A protein surface made largely of loop poses a double chemical problem. Its exposed backbone groups need hydrogen-bond partners once water is displaced, while its nonpolar side chains need a close-fitting cover. The site considered here, on a META domain-containing protein from Wielerella bovis, combined such a loop with parts of a helix and a strand. All structures and binding effects that follow were predicted by computation, and none was measured.

The target sequence was: MKFLPLLCAALLCACTTSIPNQQNTIVNQQNAPSLPLAGKWQLAAFTGFSTQQIQQAQAYMDLSKMPDAHANMGCNQLIFQAKIIDATQIQFDNIASTLMACDEEMKLEQTFSQASHQGAWTYSLQNNRLILRHEMGVEMQFTP

The starting minibinder, 64 residues long, was: QPNPEPYLFRPFKDENGEAKAEITKADGETVLILDEDELREFFREYGMEDHLEVFLEQMRAVLQ

The predicted pose of the binder on its target:
């Protein structure tokens, strides 16, 4: 019983049906409109919070006068600067708050502020929703 | 009953990498820059000591 592995007929392949870069099609799918973020947005979903917590917070973010922005997520009034960095990123800087202390209702604003201190959010507009995602794994969804 | 004073609290990391709190009065002109001990005294002076720990936590969060 002897193996004779002599037979590697090397097959060369036509490995270049490679499509020439159809560059003109690949395009620029970056036509997301970054301009229409202006408006008052109601919070509808927030990673780590139940539907009941979202409903009780009556949370909103007002981007009507960017870069000047404000929000209330169930406890303090938040005042900050909202800056669109590019077609997909928005940054929330200089977040200031009133001095109320709330137990459960402060967790929303604390999470938003903590994520914002660590960097910009990726935003998208889909079906009349503003979606903000952060690389920490936090997502917020807003409706008009 | 409590009508909280319209102070604004902004935590930030200063140029030395230390946590600070900027306190602004409602008139927009008065600004204090406080460290943790000074913030503790500010809250005590204005009868807000019950609020202190949550704001210290926000201060420290800028240091990540």
């Amino acid at each position: 019983m002897k193996f004779l592995p002599l037979l590697c007929a090397a097959l060369l392949c036509a490995c270049t049906t490679s499509i020439p870069n159809q560059q003109n099609t690949i395009v620029n799918q970056q036509n997301a409109p970054s301009l229409p973020l202006a408006g008052k947005w109601q919070l509808a979903a927030f990673t780590g919070f139940s539907t009941q917590q979202i409903q009780q917070a009556q949370a909103y973010m007002d981007l009507s006068k960017m870069p000047d922005a404000h929000a209330n997520m169930g406890c303090n009034q938040l005042i900050f600067q909202a800056k669109i960095i590019d077609a997909t990123q928005i940054q929330f800087d200089n977040i200031a708050s009133t001095l109320m202390a709330c137990d459960e209702e402060m967790k929303l604003e604390q999470t938003f502020s903590q994520a914002s201190h660590q960097g910009a959010w990726t935003y998208s507009l889909q079906n009349n929703r503003l979606i903000l995602r952060h690389e920490m794994g936090v997502e917020m969804q807003f409706t008009p | 009953q409590p009508n909280p004073e319209p102070y604004l609290f902004r935590p930030f990391k200063d140029e030395n990498g230390e946590a600070k709190a900027e306190i602004t009065k409602a008139d927009g002109e008065t600004v204090l820059i406080l460290d943790e001990d000074e913030l503790r005294e500010f809250f005590r002076e204005y009868g807000m000591e019950d609020h202190l720990e949550v704001f210290l936590e926000q201060m420290r969060a800028v240091l990540q």

Residues numbered up to 64 belong here to the binder, and all higher numbers to the target. At the outset, the binder's first strand lay along the target loop: F9 formed a backbone hydrogen bond with S97, L8 touched I79 and T98, and R10 rested on N94, I95 and A96. Binder F9, F43, M48 and F55 gathered around target L99, whose backbone was hydrogen-bonded to H51. On the binder's second helix, V54 and V62 met target M106 and H117, respectively. Each variant was compared with the parent, meaning the best design up to that point.

Q58E was worth a look because it left predicted binding about where it was. On the second helix, glutamine had only grazed target M106 and Q110, whereas glutamate settled against Q110. A negative charge of similar shape seemed to be tolerated there, but the parent was kept.

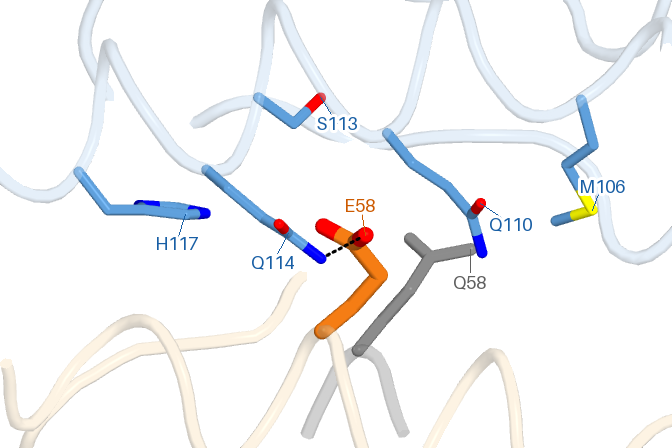
Q58E near target M106, Q110 and Q114, with the old side chain in gray, the new one in orange and target residues in blue. In every panel, a dashed line is a polar contact in that particular model; the description keeps to bonds found in a majority of the models.

When P6N and A61S were introduced together, predicted binding improved. Loop position 6 had no lasting target contact before or after. On the second helix, A61 had none either, but serine, which adds a hydroxyl, hydrogen-bonded to target H117 and, through backbone, to Q118. Binder P4 also gained packing and a backbone hydrogen bond with target L99, and Q58 packed against Q110. Either change could have been responsible, and both were carried forward.

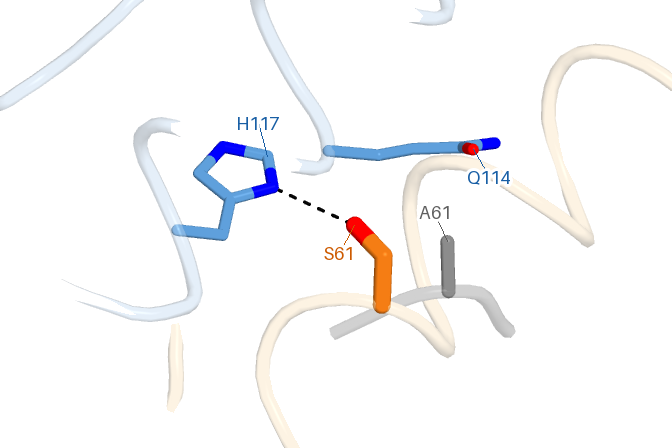
A61S beside target Q114 and H117.

Once Y7F and M48V were introduced, the modelled interaction persisted essentially unaltered. Loop residue 7 covered target L99 with or without its hydroxyl, while the shorter valine on the second helix no longer reached L99. Binder L8 left target T98, and Q64 gained a hydrogen bond to Q118. The Y7 hydroxyl and the M48 contact appeared dispensable, though the effects could have offset one another. The parent stayed.

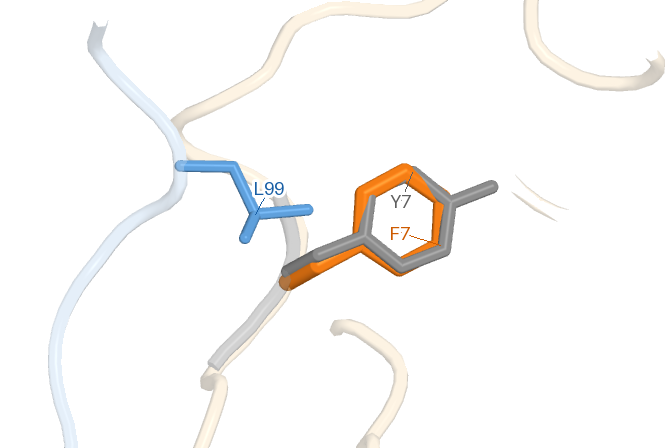
Y7F next to target L99.

When Q58N was applied, predicted binding went down. Glutamine had packed on target Q110, and the shorter asparagine added a hydrogen bond to it and a contact with M106. Elsewhere, however, binder P4 lost its backbone bond to L99, and both P4 and E5 left M100. The shorter amide may have made its contacts at the cost of the fit along the target loop. It was not kept.

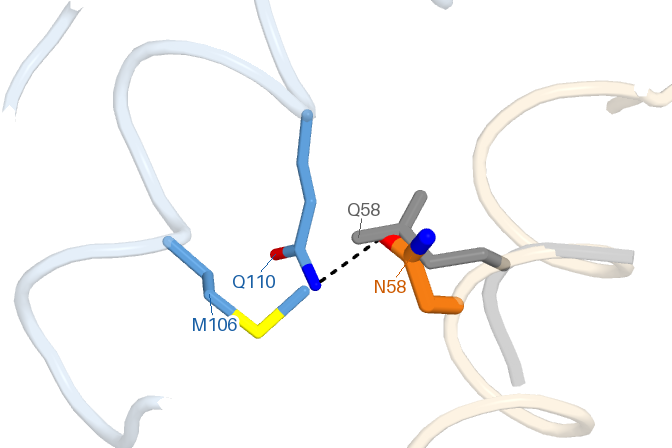
Q58N with target M106 and Q110, the old binder laid onto the new pose.

F9V with Q64G deserved a look because the pair severely impaired predicted binding. Valine preserved the strand's backbone bond to target S97 and still touched L99, though it offers much less surface than a phenyl ring. Glycine at the binder's C-terminus gave up packing on Q118, and S61 lost its bond to H117. The damage could have arisen at either place, and both changes were dropped.

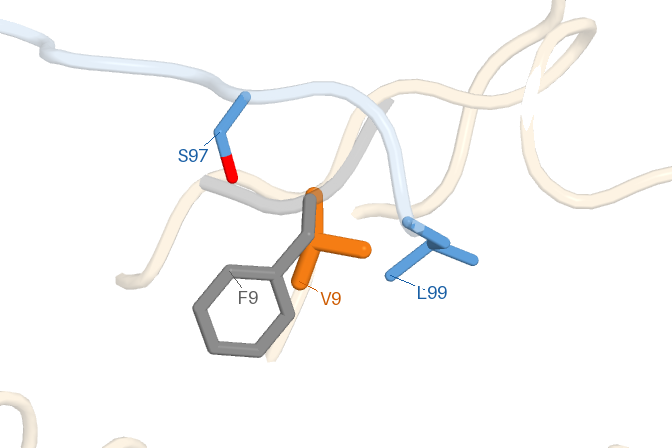
F9V beside target S97 and L99.

With F55A introduced, binding was predicted to weaken. The ring had projected from the second helix onto target L99 and M106, and alanine's methyl group reached neither. Contacts from binder P4 to M100 and from Q58 to Q110 also disappeared. Removing the ring probably left a hollow in the nonpolar interface, and the parent retained F55.

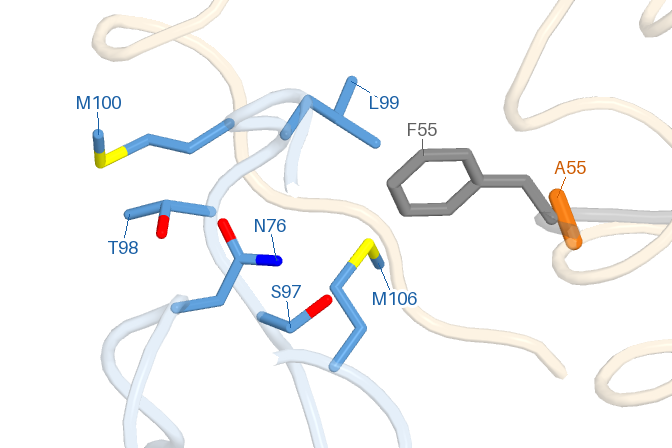
F55A facing target L99, M100 and M106.

Once L8Y and H51K were introduced, the computed interaction weakened greatly. Tyrosine kept the strand's contacts with target I79 and T98 and added Q77, A96 and S97. Lysine, on the second helix, touched A101 as histidine had and formed a salt bridge with D103. Meanwhile, binder P4 lost its hold on L99 and M100. The new contacts evidently did not compensate for whatever the pair disturbed, and it was discarded.

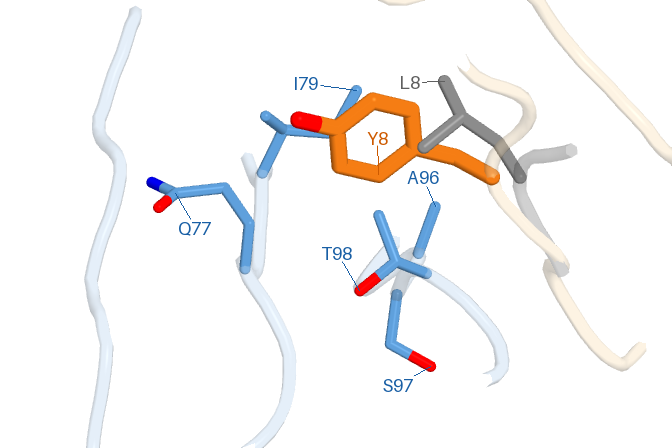
L8Y among target Q77, I79, A96, S97 and T98.

When P4L and E57A were applied, predicted binding stayed flat. Leucine in the N-terminal loop still packed on target L99, but lacked proline's backbone bond to it and its contact with M100. Binder E5 and Y7 also lost their respective contacts with M100 and L99. Helix position 57 merely brushed Q114 in either form. The loop's contacts therefore seemed partly expendable, and the parent stood.

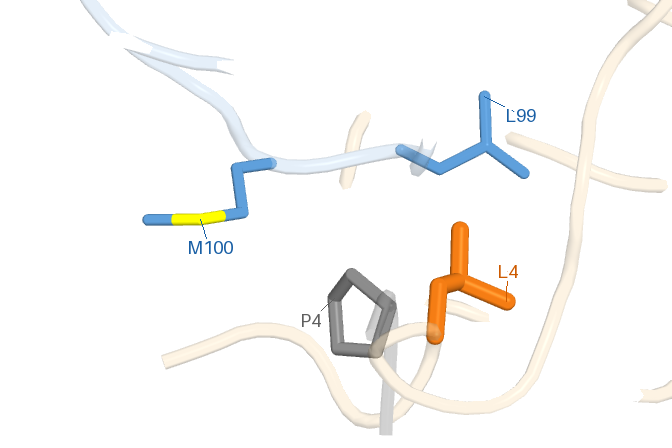
P4L near target L99 and M100.

P4W was instructive because it sharply impaired predicted binding. Like leucine, tryptophan touched target L99 while forfeiting the backbone bond and M100, so those losses alone did not explain the result. The bulky indole may have been harder to accommodate in this loop. Proline remained.

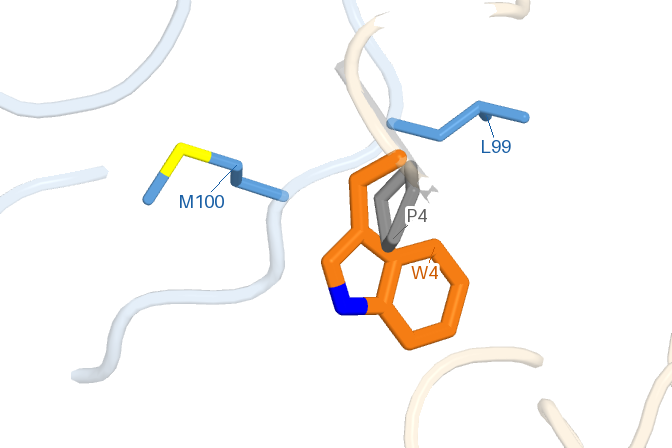
P4W beside target L99 and M100.

When A26P and Q58E were introduced, binding was predicted to improve. Loop position 26 stayed clear of the target, and E58 packed on Q110 as glutamine had. Binder F42 gained contact with L99, while S61 lost its bond to H117 and Q64 its packing on Q118. Proline restricts backbone motion and may have steadied the binder. Q58E alone had been neutral, but in an earlier parent, so the credit could not be assigned. Both changes entered the parent.

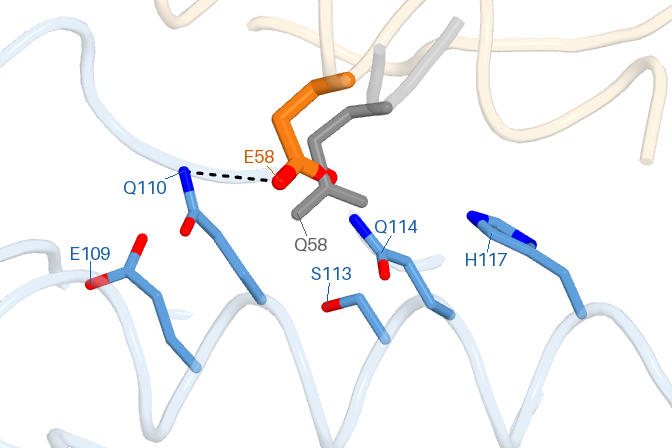
Q58E facing target E109, Q110, S113, Q114 and H117.

Once H51K was introduced by itself, the modelled interaction weakened. In this parent, histidine hydrogen-bonded to the backbone of target L99 and packed on M100 and A101, whereas lysine kept only A101. A flexible chain ending in an ammonium group was apparently a poor substitute for the flat imidazole, and H51 stayed.

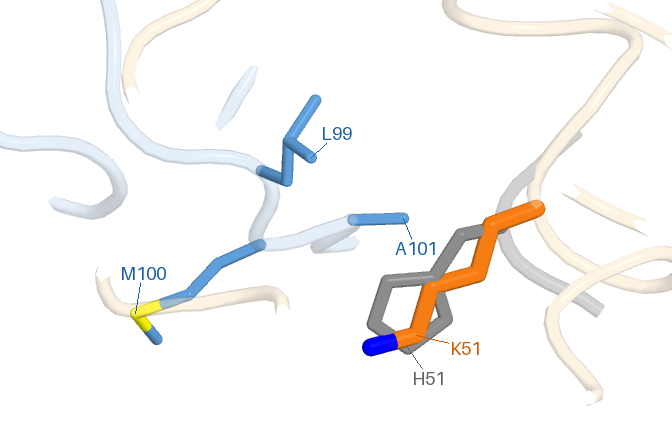
H51K alongside target L99, M100 and A101.

When F55L was applied, predicted binding fell steeply. Phenylalanine now covered target L99 and M100, but leucine reached only L99, and binder F42 lost its L99 contact too. Together with the alanine result, this suggested that the position needed the ring's shape and reach as well as its nonpolar character. The contacts did not explain why leucine cost more than alanine had in the earlier parent. The change was rejected.

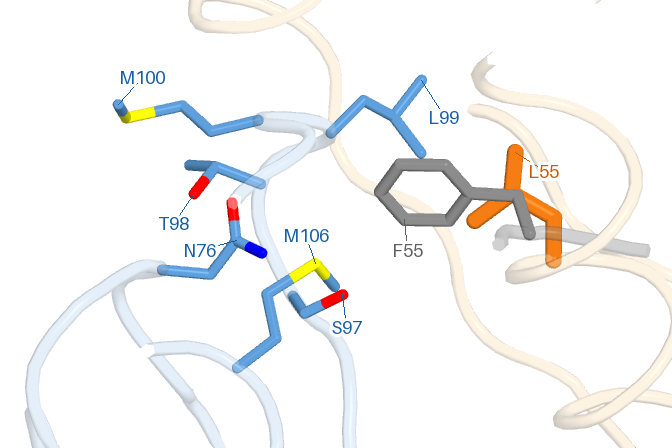
F55L facing target S97, L99, M100 and M106.

F9V with V62Y merited a look because the combination greatly impaired predicted binding. V9 again kept its contacts with target S97 and L99. Tyrosine, late in the second helix, retained valine's packing on H117 and added packing on I95 and hydrogen bonds to both. Binder M48 gained L99, but H51 lost its bond to that residue's backbone. Two large declines now shared F9V, which cast suspicion on it without isolating it. The parent was unchanged.

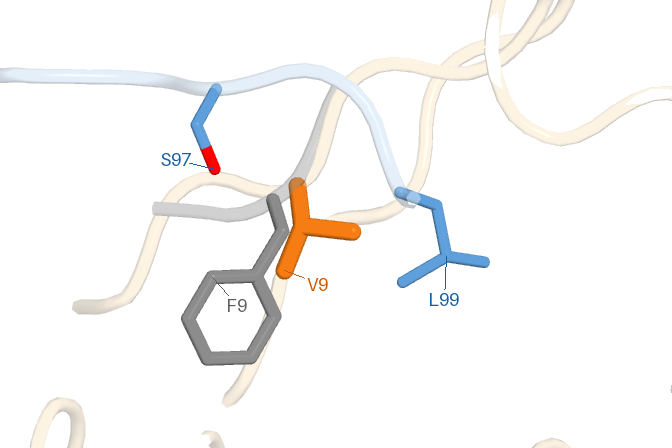
F9V against target S97 and L99.

With L34N introduced, predicted binding improved. Neither residue at this loop position made a lasting contact with the target, although binder M48 replaced F42 against target L99. The effect was presumably indirect: asparagine is polar and often suits turns, so it may have favored a useful binder conformation. This variant became the parent.

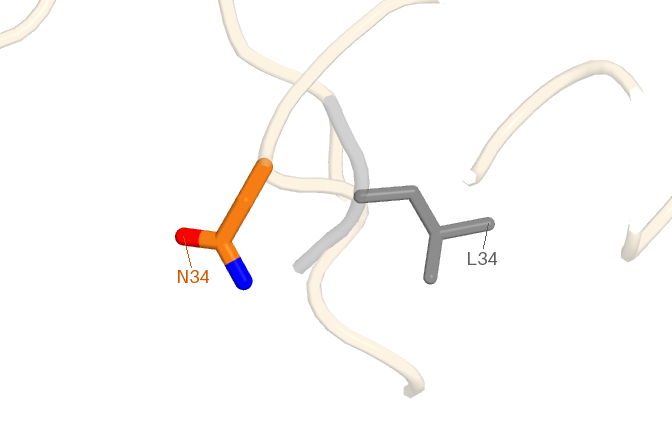
L34N, with the old binder laid onto the new pose and no target residue near enough to draw.

Once P4W and P11Q were introduced, the computed interaction weakened markedly, and the binder adopted a different pose. Tryptophan abandoned target L99 and M100 for Q81, N94 and A96, hydrogen-bonding with N94. Strand position 11 went from grazing I95 and H117 to grazing T98. The decline agreed with that of P4W alone, although P11Q may have contributed. Neither was retained.

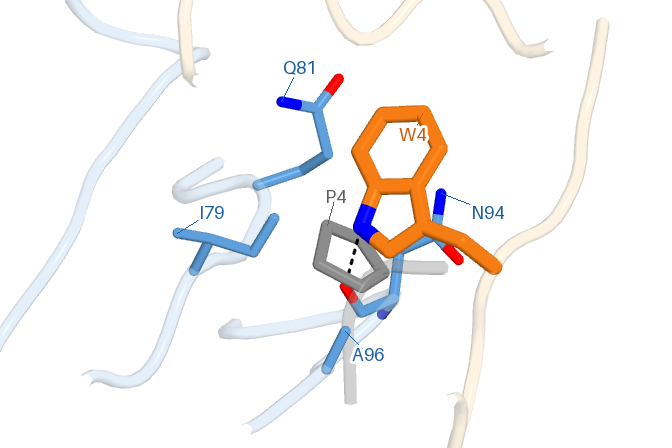
P4W near target I79, Q81, N94 and A96, the old binder laid onto the new pose.

When E5M and Q64E were applied, predicted binding held level. Methionine kept the N-terminal loop's contact with target M100 and added T98, while position 64 still only skimmed Q118. Binder E58 switched its hydrogen bond from Q110 to Q114. These positions seemed permissive about charge, and the parent was kept.

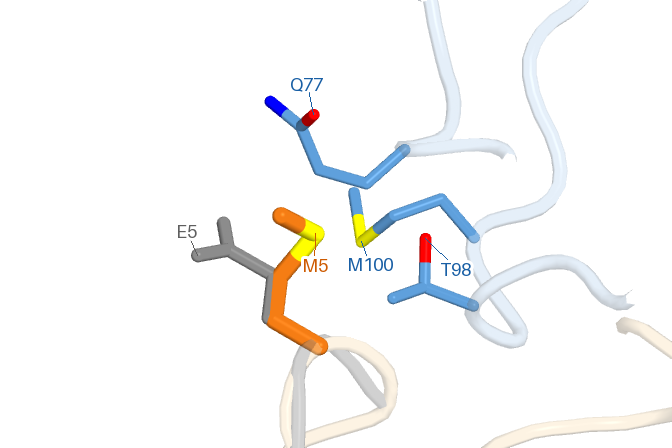
E5M near target Q77, T98 and M100.

F55M with S61N was worth examining because the pair impaired predicted binding. Methionine, like leucine, held target L99 but lost M100. Serine had packed on Q114, whereas asparagine only brushed Q114 and H117, and binder L8 lost T98. The result fitted a preference for a ring at 55, though S61N could have shared the cost. Both were set aside.

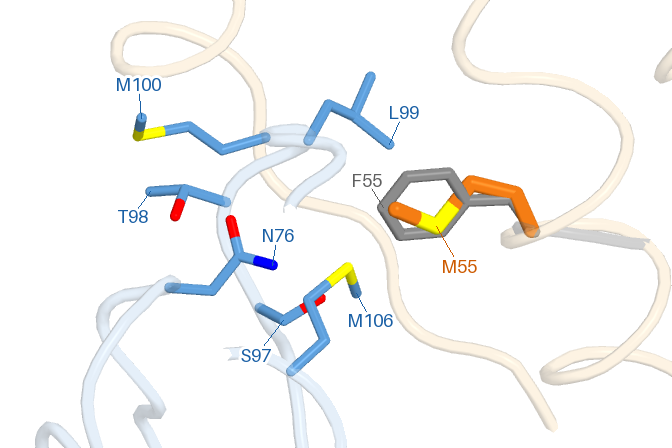
F55M facing target T98, L99, M100 and M106.

When P4K and E5K were introduced, binding was predicted to weaken considerably. K4 kept the backbone bond and packing with target L99 but lost M100, which K5 still touched. Binder F43 left L99, and E58 lost its bond to Q110. Added positive charge or a looser loop might have been responsible, but the backbone bond was not enough to protect the variant, which was dropped.

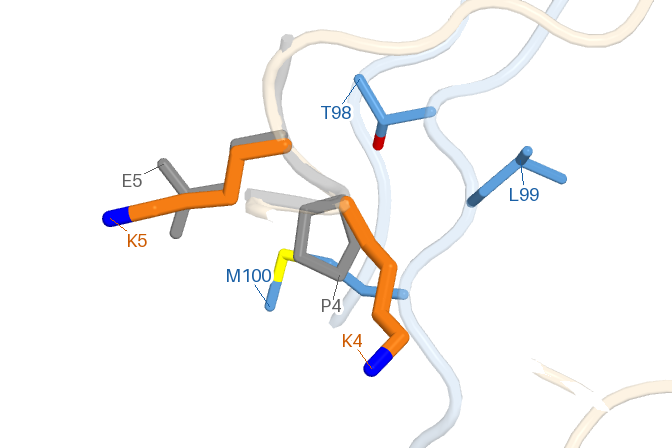
P4K and E5K beside target T98, L99 and M100.

Once H51R was introduced, the modelled interaction remained about the same. Arginine lost target M100, as lysine had, but kept A101 and the hydrogen bond to the L99 backbone. This suggested that a planar hydrogen-bond donor suited the position and that positive charge itself was acceptable. The parent kept its histidine.

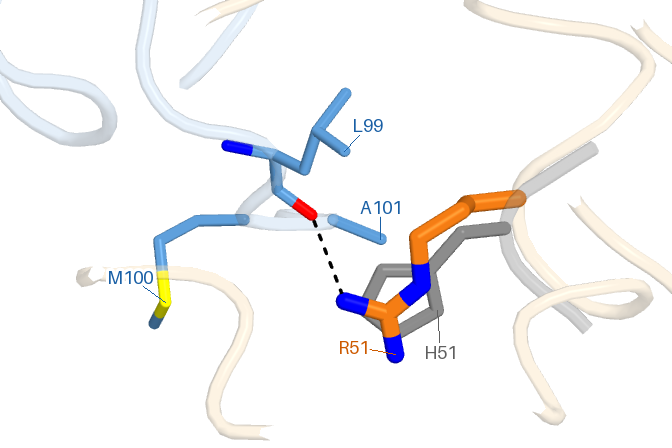
H51R alongside target L99, M100 and A101.

The best design overall carried P6N, A26P, L34N, Q58E and A61S. Its interface was modelled with confidence, and it was predicted to bind far better than the starting design.

Its sequence was: QPNPENYLFRPFKDENGEAKAEITKPDGETVLINDEDELREFFREYGMEDHLEVFLEEMRSVLQ

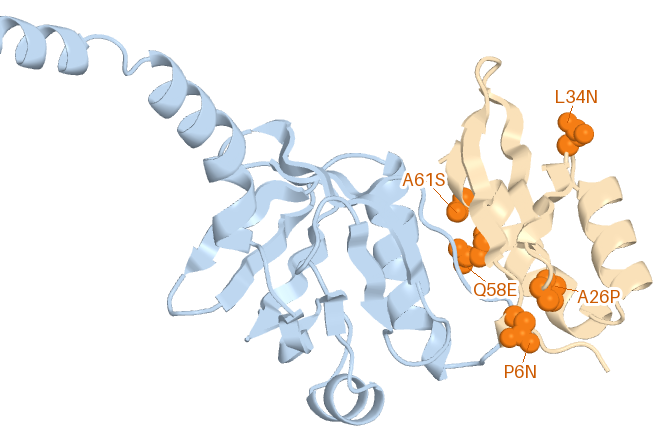
The final complex, with the target in pale blue, the binder in pale orange and the side chains that differ from the start as orange spheres.

For this target, the predictions favored a nonpolar enclosure around L99, supplied by binder P4, Y7, F9, F43, M48 and F55, together with hydrogen bonds to the loop's backbone. They preferred phenylalanine at 55 and, less certainly, at 9, where the strand paired with target S97. Position 51 did best with histidine or arginine, both able to bond to the L99 backbone. At position 4, proline was suitable and leucine appeared tolerable. Along the target helix, the favored design placed V54 against M106, V62 against H117, glutamate at 58 by Q110 and a small serine at 61 by Q114. It also had asparagine or proline at loop positions 6, 26 and 34, away from direct contact, though only L34N was tested alone.

The predictions argued against smaller side chains at 55, lysine at 51, asparagine at 58, tryptophan at 4 and paired lysines at 4 and 5. Tyrosine at 8 or 62 added contacts, but appeared only in paired changes predicted to bind far worse. Overall, they favored preserving the fit around target L99 over collecting new contacts at its edges.